The target is a carrier domain-containing protein from Bacteroidota.

Target sequence: MNENKFIEDFATIFDDTEASELTMDTQFKNLEEWSSLAALGLLAVMEEEYDAELSSKDIEKSETIQDIYNIIKG

Starting nanobody (VHH), numbered sequentially along the chain: QLQLVESGGGLVQAGGSLRLSCTASGSTYAMGWFRQGPGKEREFVASILWRSGFSYYADSVKGRFTISRDNAKNTLYLQMNSLKSEDTAVYYCAAFEFEGNYPVVDHWGKGTRVTVSS

The predicted pose of the binder on its target:
Amino acid sequence: MNENKFIEDFATIFDDTEASELTMDTQFKNLEEWSSLAALGLLAVMEEEYDAELSSKDIEKSETIQDIYNIIKG
Amino acid sequence: QLQLVESGGGLVQAGGSLRLSCTASGSTYAMGWFRQGPGKEREFVASILWRSGFSYYADSVKGRFTISRDNAKNTLYLQMNSLKSEDTAVYYCAAFEFEGNYPVVDHWGKGTRVTVSS
């Protein structure tokens, strides 16, 4: 289990947001850089790093980075 | 390089349907559709990861529009149903490049005009 790596991977979908600003409790949809492009980047990260499908509905239901983590661990 | 050629735009009555196509001259990791309505900024409509087909939609079109692709033909589609006057726009095909996991539009099509009349 490597939550630090997950936070680092998550942060890569942003240009200005650093991994040090994020925690598993971060409400990622409230970040200023959250957008439809960020969502596409998240889909790509989950596919490439974790071989996991993340749907628009999964993102819609999620509030925190922990929520996303729980979906892909699944 | 990469060339994107859209087609399928036109005039349609509200409640109607249109299917847009975009043929790519080469490979890409992800593609999508953007649109620009009169007096508005270009906005995201939908995107798809090419290998898996995983897709994401703007809230304004979710449930009405379907993005898809044909790997063999290098062609991206947008099926637009239940069209509304606010869907009137020039629709642009886009190819994404990823620097790490950050997507940027690498190539734009010339656009195809969709007009929804009441």

All structures and binding outcomes here were computed, and none has been measured in an experiment.

## Trial 1: Asn101 to Asp

Changing Asn101 to Asp in the binder weakened predicted binding. The asparagine had hydrogen-bonded to the target's Thr12 and packed against Thr12 and Val45. The variant could not be placed reliably on the target, so its contacts are unknown. A negative charge may have been unwelcome near the target's acidic Asp9, Asp15 and Asp16. The starting design remained the running best.

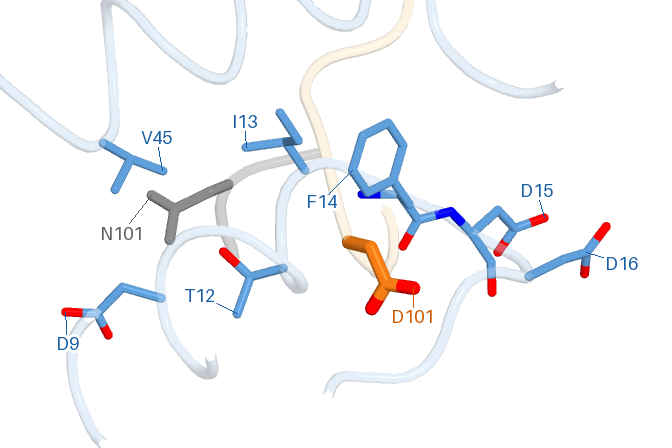
Asn101 to Asp, overlaid on the earlier design's pose near target Thr12, Asp15 and Val45, with the old side chain gray, the new one orange and target residues blue. These views use one predicted model apiece and draw its polar contacts as dashes; the discussion ignores those that don't recur across predictions.

## Trial 2: Phe54 to Asn

The verdict on Phe54 to Asn was a predicted gain. Both side chains rested against the target's Glu53, but asparagine added a hydrogen bond to the backbone of target Leu54. A phenyl ring cannot satisfy an exposed backbone group in that way, which probably explains the preference. Elsewhere, binder Asn101 picked up a contact with target Ile13. Asn54 was carried forward.

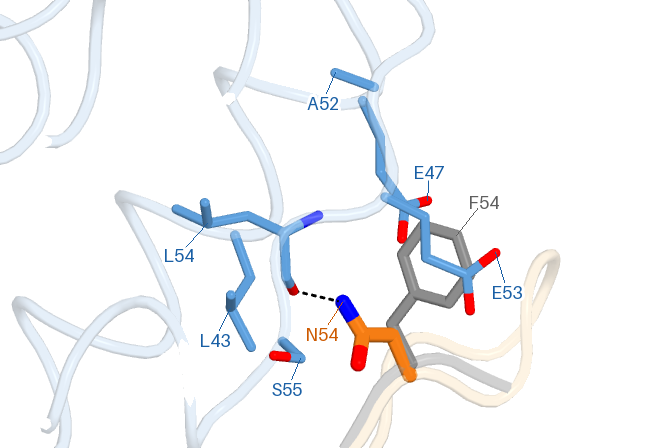
Phe54 to Asn, beside target Glu47, Glu53 and Leu54.

## Trial 3: Arg51 to Tyr

Against the running best, Arg51 to Tyr came out about equivalent in the predictions. Arg51 had formed a salt bridge with target Glu47 in the starting design, but by now it had no stable partner, and tyrosine found none either. A new hydrogen bond between binder Asn54 and target Glu47 brought no clear benefit. Arg51 stayed.

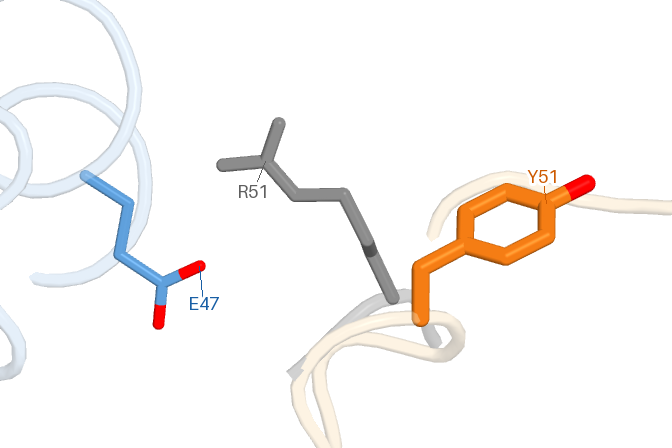
Arg51 to Tyr, shown with target Glu47.

## Trial 4: Tyr102 to Arg

With Tyr102 changed to Arg, the binder was predicted to bind more strongly than the running best. Tyrosine had leaned on the target's Phe14, whereas arginine lay along Ile13, Phe14 and Asp15. Next door, binder Asn101 gained a backbone-to-backbone hydrogen bond with target Thr12, although binder Phe98 lost touch with target Leu40. A flexible, positive side chain plausibly suited this acidic stretch, even without a salt bridge. Arg102 was adopted.

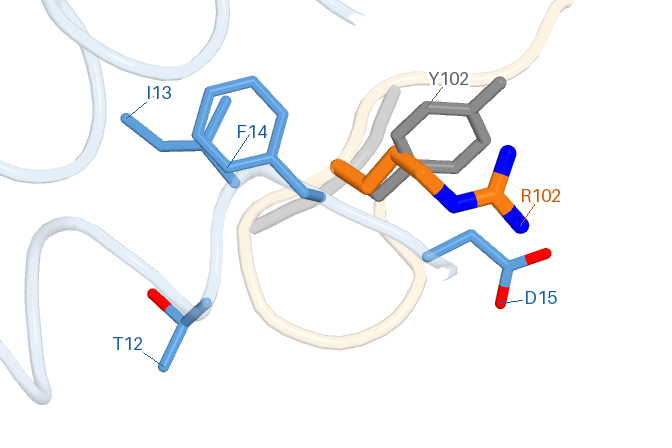
Tyr102 to Arg, alongside target Thr12, Ile13, Phe14 and Asp15.

## Trial 5: Positions 101, 103 and 104

Together, Asn101 to Gly, Pro103 to Ile and Val104 to Thr strengthened predicted binding. Glycine gave up asparagine's hydrogen bonds to target Thr12 and only grazed the surface. Ile103 kept proline's contacts with target Leu40 and Gly41 but not Leu37, and position 104 had no lasting contact before or after.

Elsewhere, binder Tyr29 reached target Ala44, binder Phe98 reached target Val45, and binder Arg51 formed a salt bridge with target Glu48. Adding a glycine and removing a proline may have let the loop settle differently, but no single substitution can take the credit. All three were carried forward.

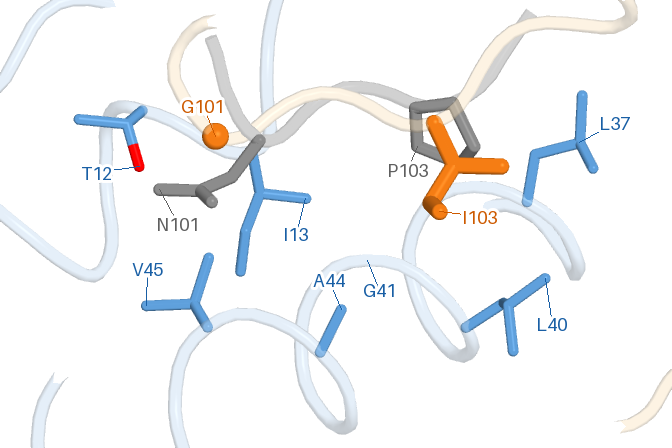
Asn101 to Gly and Pro103 to Ile, with target Thr12, Leu37, Leu40, Gly41 and Val45.

## Trial 6: Phe98 to Tyr

For Phe98 to Tyr, the computed verdict was neutral. Either ring packed against the target's Ala44, Val45 and Glu48, and the added hydroxyl made no hydrogen bond to the target. Binder Tyr29 gained some packing on target Glu48. The ring seemed to be the useful part at position 98, and Phe98 was retained.

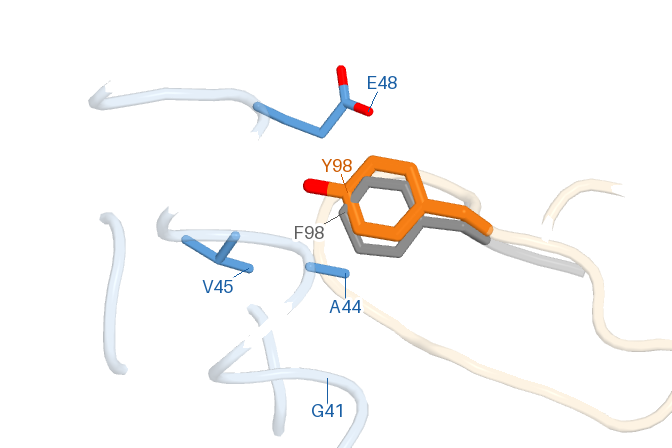
Phe98 to Tyr, facing target Ala44, Val45 and Glu48.

## Trial 7: Positions 52, 102 and 103

Compared with the running best, the combination of Ser52 to Gly, Arg102 to Lys and Ile103 to Val was predicted to be far worse. Glycine removed serine's hydrogen bond to target Glu47. Lysine kept the salt bridge that arginine had by now formed with target Asp15, but no longer covered Ile13 and Phe14. Valine held on to target Leu40 and traded Gly41 for Leu37.

The binder's Tyr29 and Arg51 also lost their polar links to target Glu48, and its Leu49 left target Ala44. New backbone hydrogen bonds to target Thr12 and a contact between binder Phe98 and target Leu40 evidently did not compensate. This trial alone could not apportion the blame, and the set was dropped.

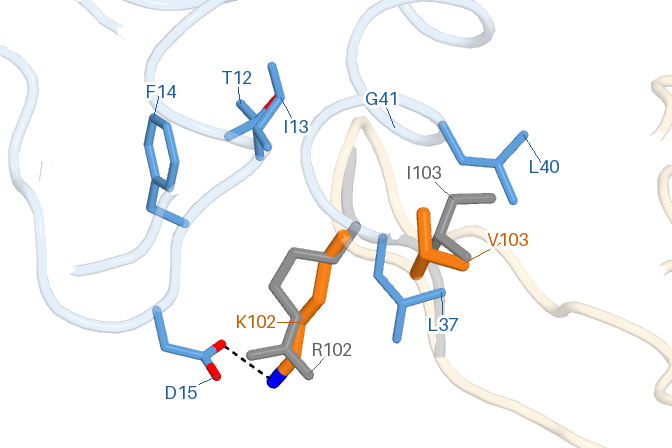
Arg102 to Lys and Ile103 to Val, with target Ile13, Phe14, Asp15, Leu37 and Leu40.

## Trial 8: Gly101 to Ser

The Gly101 to Ser variant was expected to bind far more weakly than the running best. Glycine had sat lightly against the target's Thr12, Ile13, Gly41 and Val45. Serine packed on Thr12 and hydrogen-bonded to it, but binder Tyr29 lost target Ala44, and binder Phe98 lost target Val45 and Glu48. Accommodating a polar side chain here may have pulled those rings out of place, so that a local bond cost packing elsewhere. Gly101 stayed.

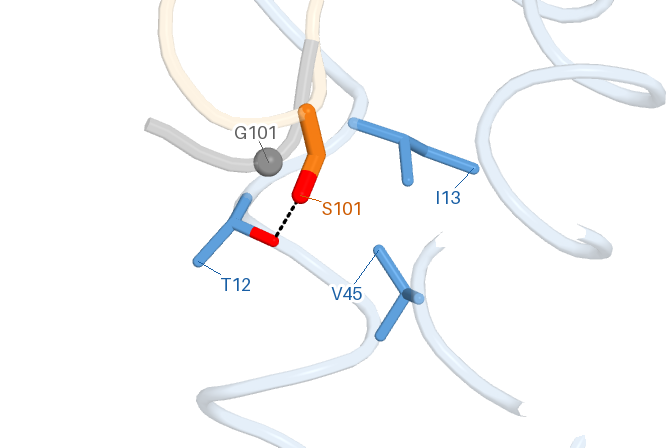
Gly101 to Ser, near target Thr12, Ile13 and Val45.

## Trial 9: Ser47 to Thr

Ser47 to Thr in the binder weakened modeled binding. Both residues touched the target's Leu40, and the contacts did not explain the loss. Threonine's extra methyl group may simply have been an awkward fit. Ser47 was kept.

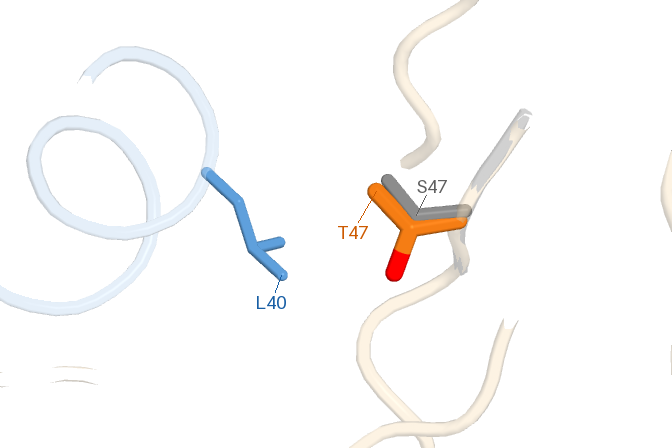
Ser47 to Thr, next to target Leu40.

## Trial 10: Arg51 to Gly

Arg51 to Gly earned a neutral prediction. The substitution erased a salt bridge with target Glu48 and put nothing in its place. Surface salt bridges often contribute little, because their charges are already well served by water, and that may have applied here. The result agreed with the earlier tolerance of tyrosine at this position. The running best kept Arg51.

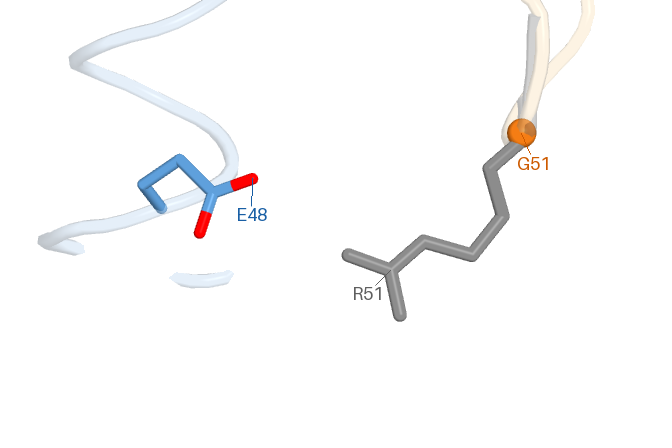
Arg51 to Gly, shown with target Glu48.

## Trial 11: Arg102 to Lys

Set against the running best, Arg102 to Lys alone was computed to be roughly equivalent. Lysine preserved the packing and salt bridge with target Asp15 while giving up Ile13 and Phe14. Binder Tyr29 gained packing on target Glu48, as did binder Ile103 on target Ala44. Lysine by itself therefore seemed unlikely to account for the large loss in trial 7. Arg102 remained in place.

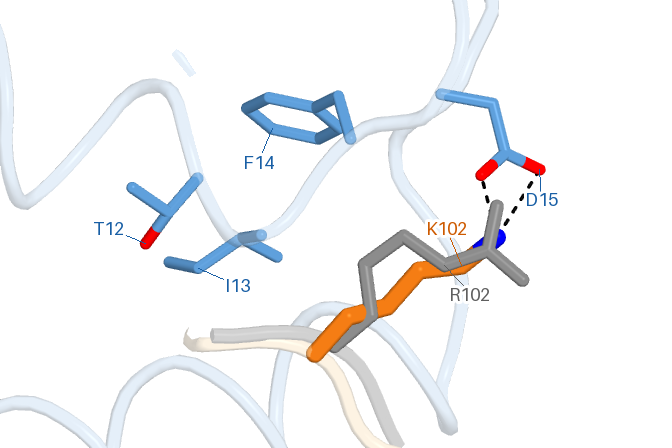
Arg102 to Lys, beside target Ile13, Phe14 and Asp15.

## Trial 12: Tyr29 to Trp

With Tyr29 changed to Trp, the binder was predicted to bind much more weakly than the running best. Tryptophan still touched the target's Ala44 but lacked tyrosine's hydrogen bond to Glu48. Binder Leu49 also lost its contact with target Ala44, suggesting that the bulkier ring disturbed how its neighbors met the helix. Tyr29 was retained.

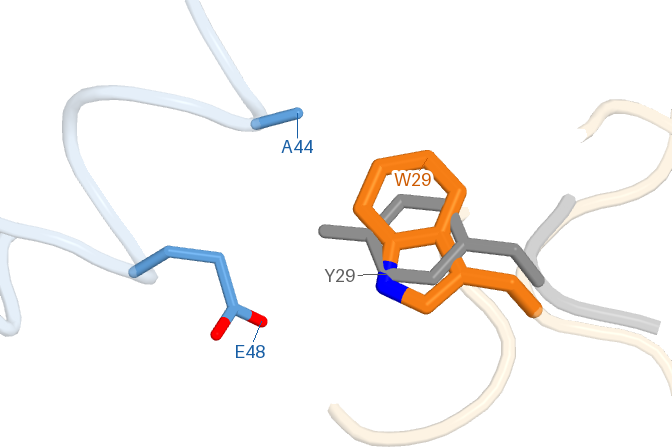
Tyr29 to Trp, facing target Ala44 and Glu48.

## Trial 13: Arg102 to Tyr

Arg102 to Tyr in the binder strengthened predicted binding. Tyrosine gave up the salt bridge but packed along the target's Ile13, Phe14 and Asp15, and the backbones of binder Gly101 and Tyr102 both hydrogen-bonded to the backbone of target Thr12. Binder Phe44 also reached target Leu37. In exchange, binder Tyr29 lost target Ala44 and Glu48, and binder Phe98 lost target Val45.

This reversed the preference seen in trial 4. Positions 101, 103 and 104 had changed in between, and the altered loop probably presented tyrosine more favorably. Tyr102 was carried forward.

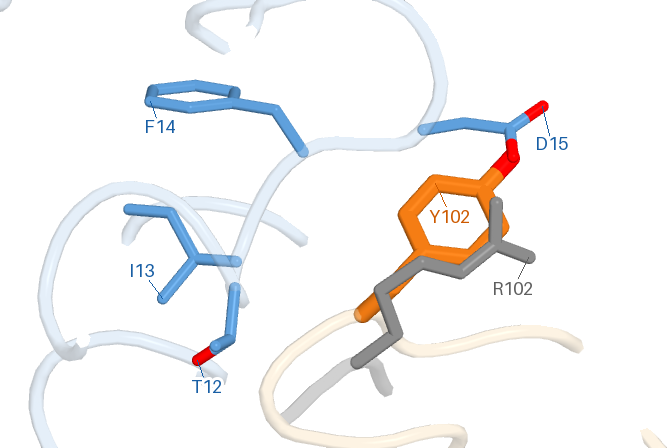
Arg102 to Tyr, alongside target Thr12, Ile13, Phe14 and Asp15.

## Trial 14: Tyr102 to Met

The predicted verdict on Tyr102 to Met was neutral. Methionine touched the target's Ile13 and Asp15 but not Phe14, and the backbone pairing with target Thr12 was lost, as was binder Phe44's contact with target Leu37. Meanwhile, binder Tyr29 and Phe98 recovered the contacts they had given up in trial 13. The gains and losses appeared to balance, and Tyr102 stayed.

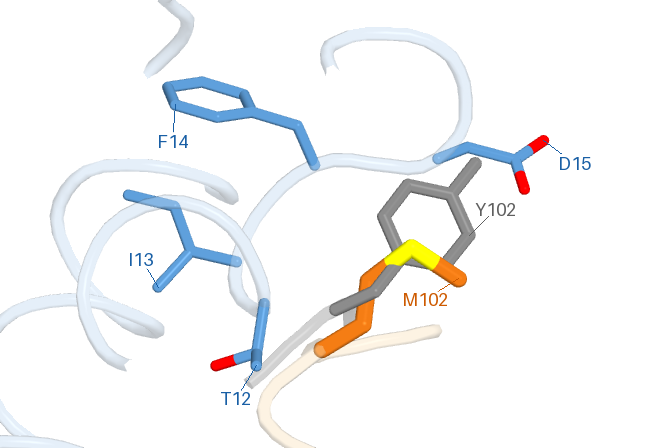
Tyr102 to Met, with target Thr12, Ile13, Phe14 and Asp15.

## Trial 15: Gly100 to Arg

Relative to the running best, Gly100 to Arg was modeled as about the same. Glycine had only brushed the target's Thr12. Arginine packed against it but found no acidic partner on the target, so its charge probably had little to offer. Gly100 was kept.

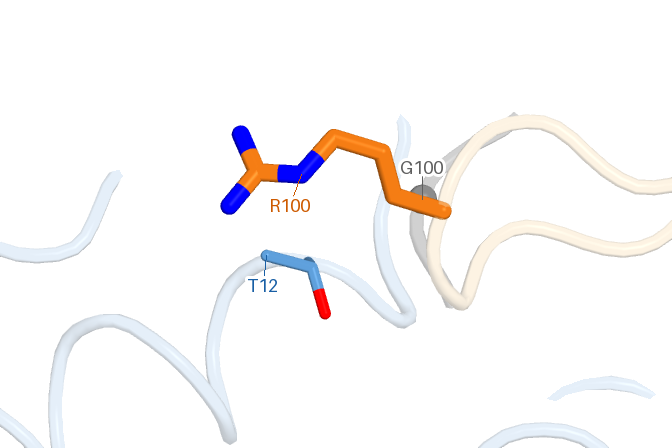
Gly100 to Arg, next to target Thr12.

## Trial 16: Tyr56 to Arg

The Tyr56 to Arg variant was predicted to bind far more weakly than the running best. Tyrosine had covered the target's Ser36, Ala39 and Ser56, while arginine touched Ala39 and Leu43. Binder Phe44 lost target Leu37, though the backbone of binder Ser55 gained a hydrogen bond to target Ser56. A broad ring likely suited this uncharged patch better than a flexible, charged chain. Tyr56 stayed.

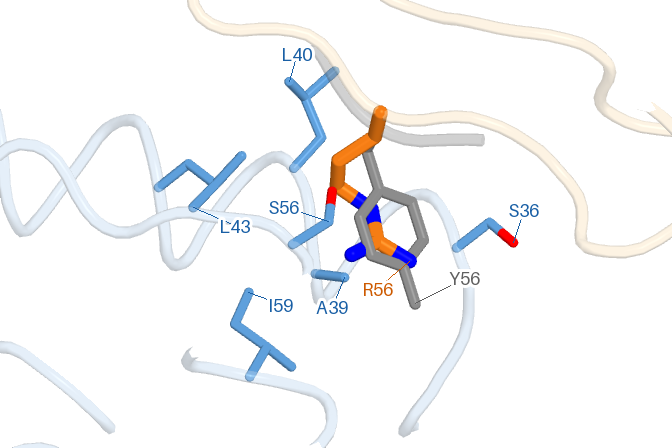
Tyr56 to Arg, among target Ser36, Ala39, Leu43 and Ser56.

## Trial 17: Gly101 to Pro

Gly101 to Pro in the binder sharply weakened predicted binding. Glycine's backbone hydrogen bonds to target Thr12 gave way to simple packing. Proline has no backbone NH to donate and restricts a loop's shape, and either property could have mattered. Binder Leu49 and Tyr56 gained contacts with target Glu47 and Ile59, respectively, while binder Phe44 lost target Leu37. The substitution was not kept.

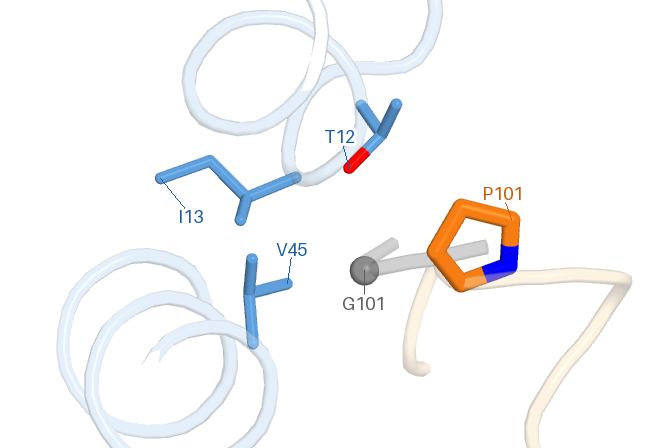
Gly101 to Pro, near target Thr12, Ile13 and Val45.

## Trial 18: Gly101 to Ala

For Gly101 to Ala, the computed verdict was neutral. Alanine kept the backbone-to-backbone bond with target Thr12 and nestled against Thr12, Ile13, Gly41 and Val45. Binder Glu99 came close to the like-charged target Asp15, perhaps offsetting the added packing. A small nonpolar side chain was thus tolerated where serine had not been, although serine had been tried with Arg102 as its neighbor. Gly101 remained.

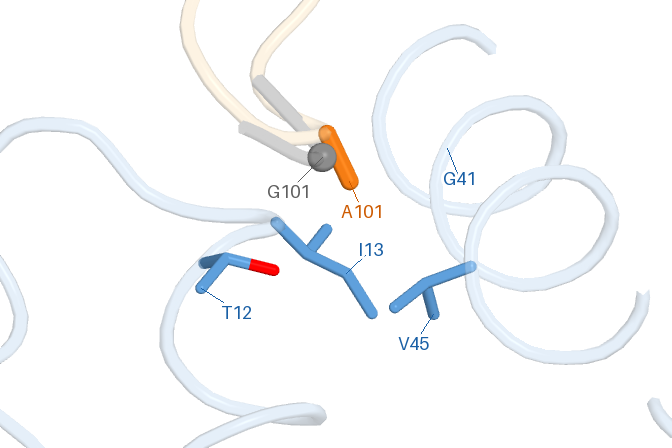
Gly101 to Ala, among target Thr12, Ile13, Gly41 and Val45.

## The overall best

The design from trial 13 ranked highest, with far better predicted binding than the start. It differed by Phe54 to Asn, Asn101 to Gly, Pro103 to Ile and Val104 to Thr, and its interface was modeled with confidence.

Final sequence: QLQLVESGGGLVQAGGSLRLSCTASGSTYAMGWFRQGPGKEREFVASILWRSGNSYYADSVKGRFTISRDNAKNTLYLQMNSLKSEDTAVYYCAAFEFEGGYITVDHWGKGTRVTVSS

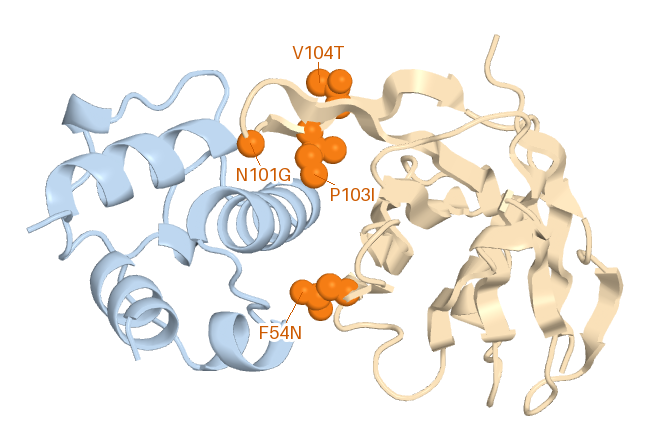
The whole final complex, with the target pale blue, the binder pale orange and the side chains that differ from the start as orange spheres.

## What this target wants from a binder

The predictions favored hydrophobic cover for the target helix running from Ser36 through Ala44, supplied by the binder's Phe44, Leu49, Tyr56, Phe96, Phe98 and Ile103. Tyrosine was strongly preferred to arginine at 56, either Phe or Tyr served at 98, and a small serine at 47 fitted best against target Leu40. Polar groups suited the adjoining surface, where binder Ser52 and Asn54 hydrogen-bonded to target Glu47 and Asn54 also reached the backbone of target Leu54.

Along the target's Thr12 to Asp15, the predictions favored backbone pairing, with Gly or Ala at binder position 101 and a large side chain such as Tyr or Met at 102, where the best choice depended on the surrounding loop. Binder positions 51 and 100 tolerated the substitutions tried.

The substitutions to avoid, by these predictions, were Asp, Ser or Pro at 101, Trp at 29, Thr at 47, Arg at 56, and the combination of Gly52, Lys102 and Val103. Although the target is acidic, close fit and backbone hydrogen bonds appeared to count for more than added positive charge.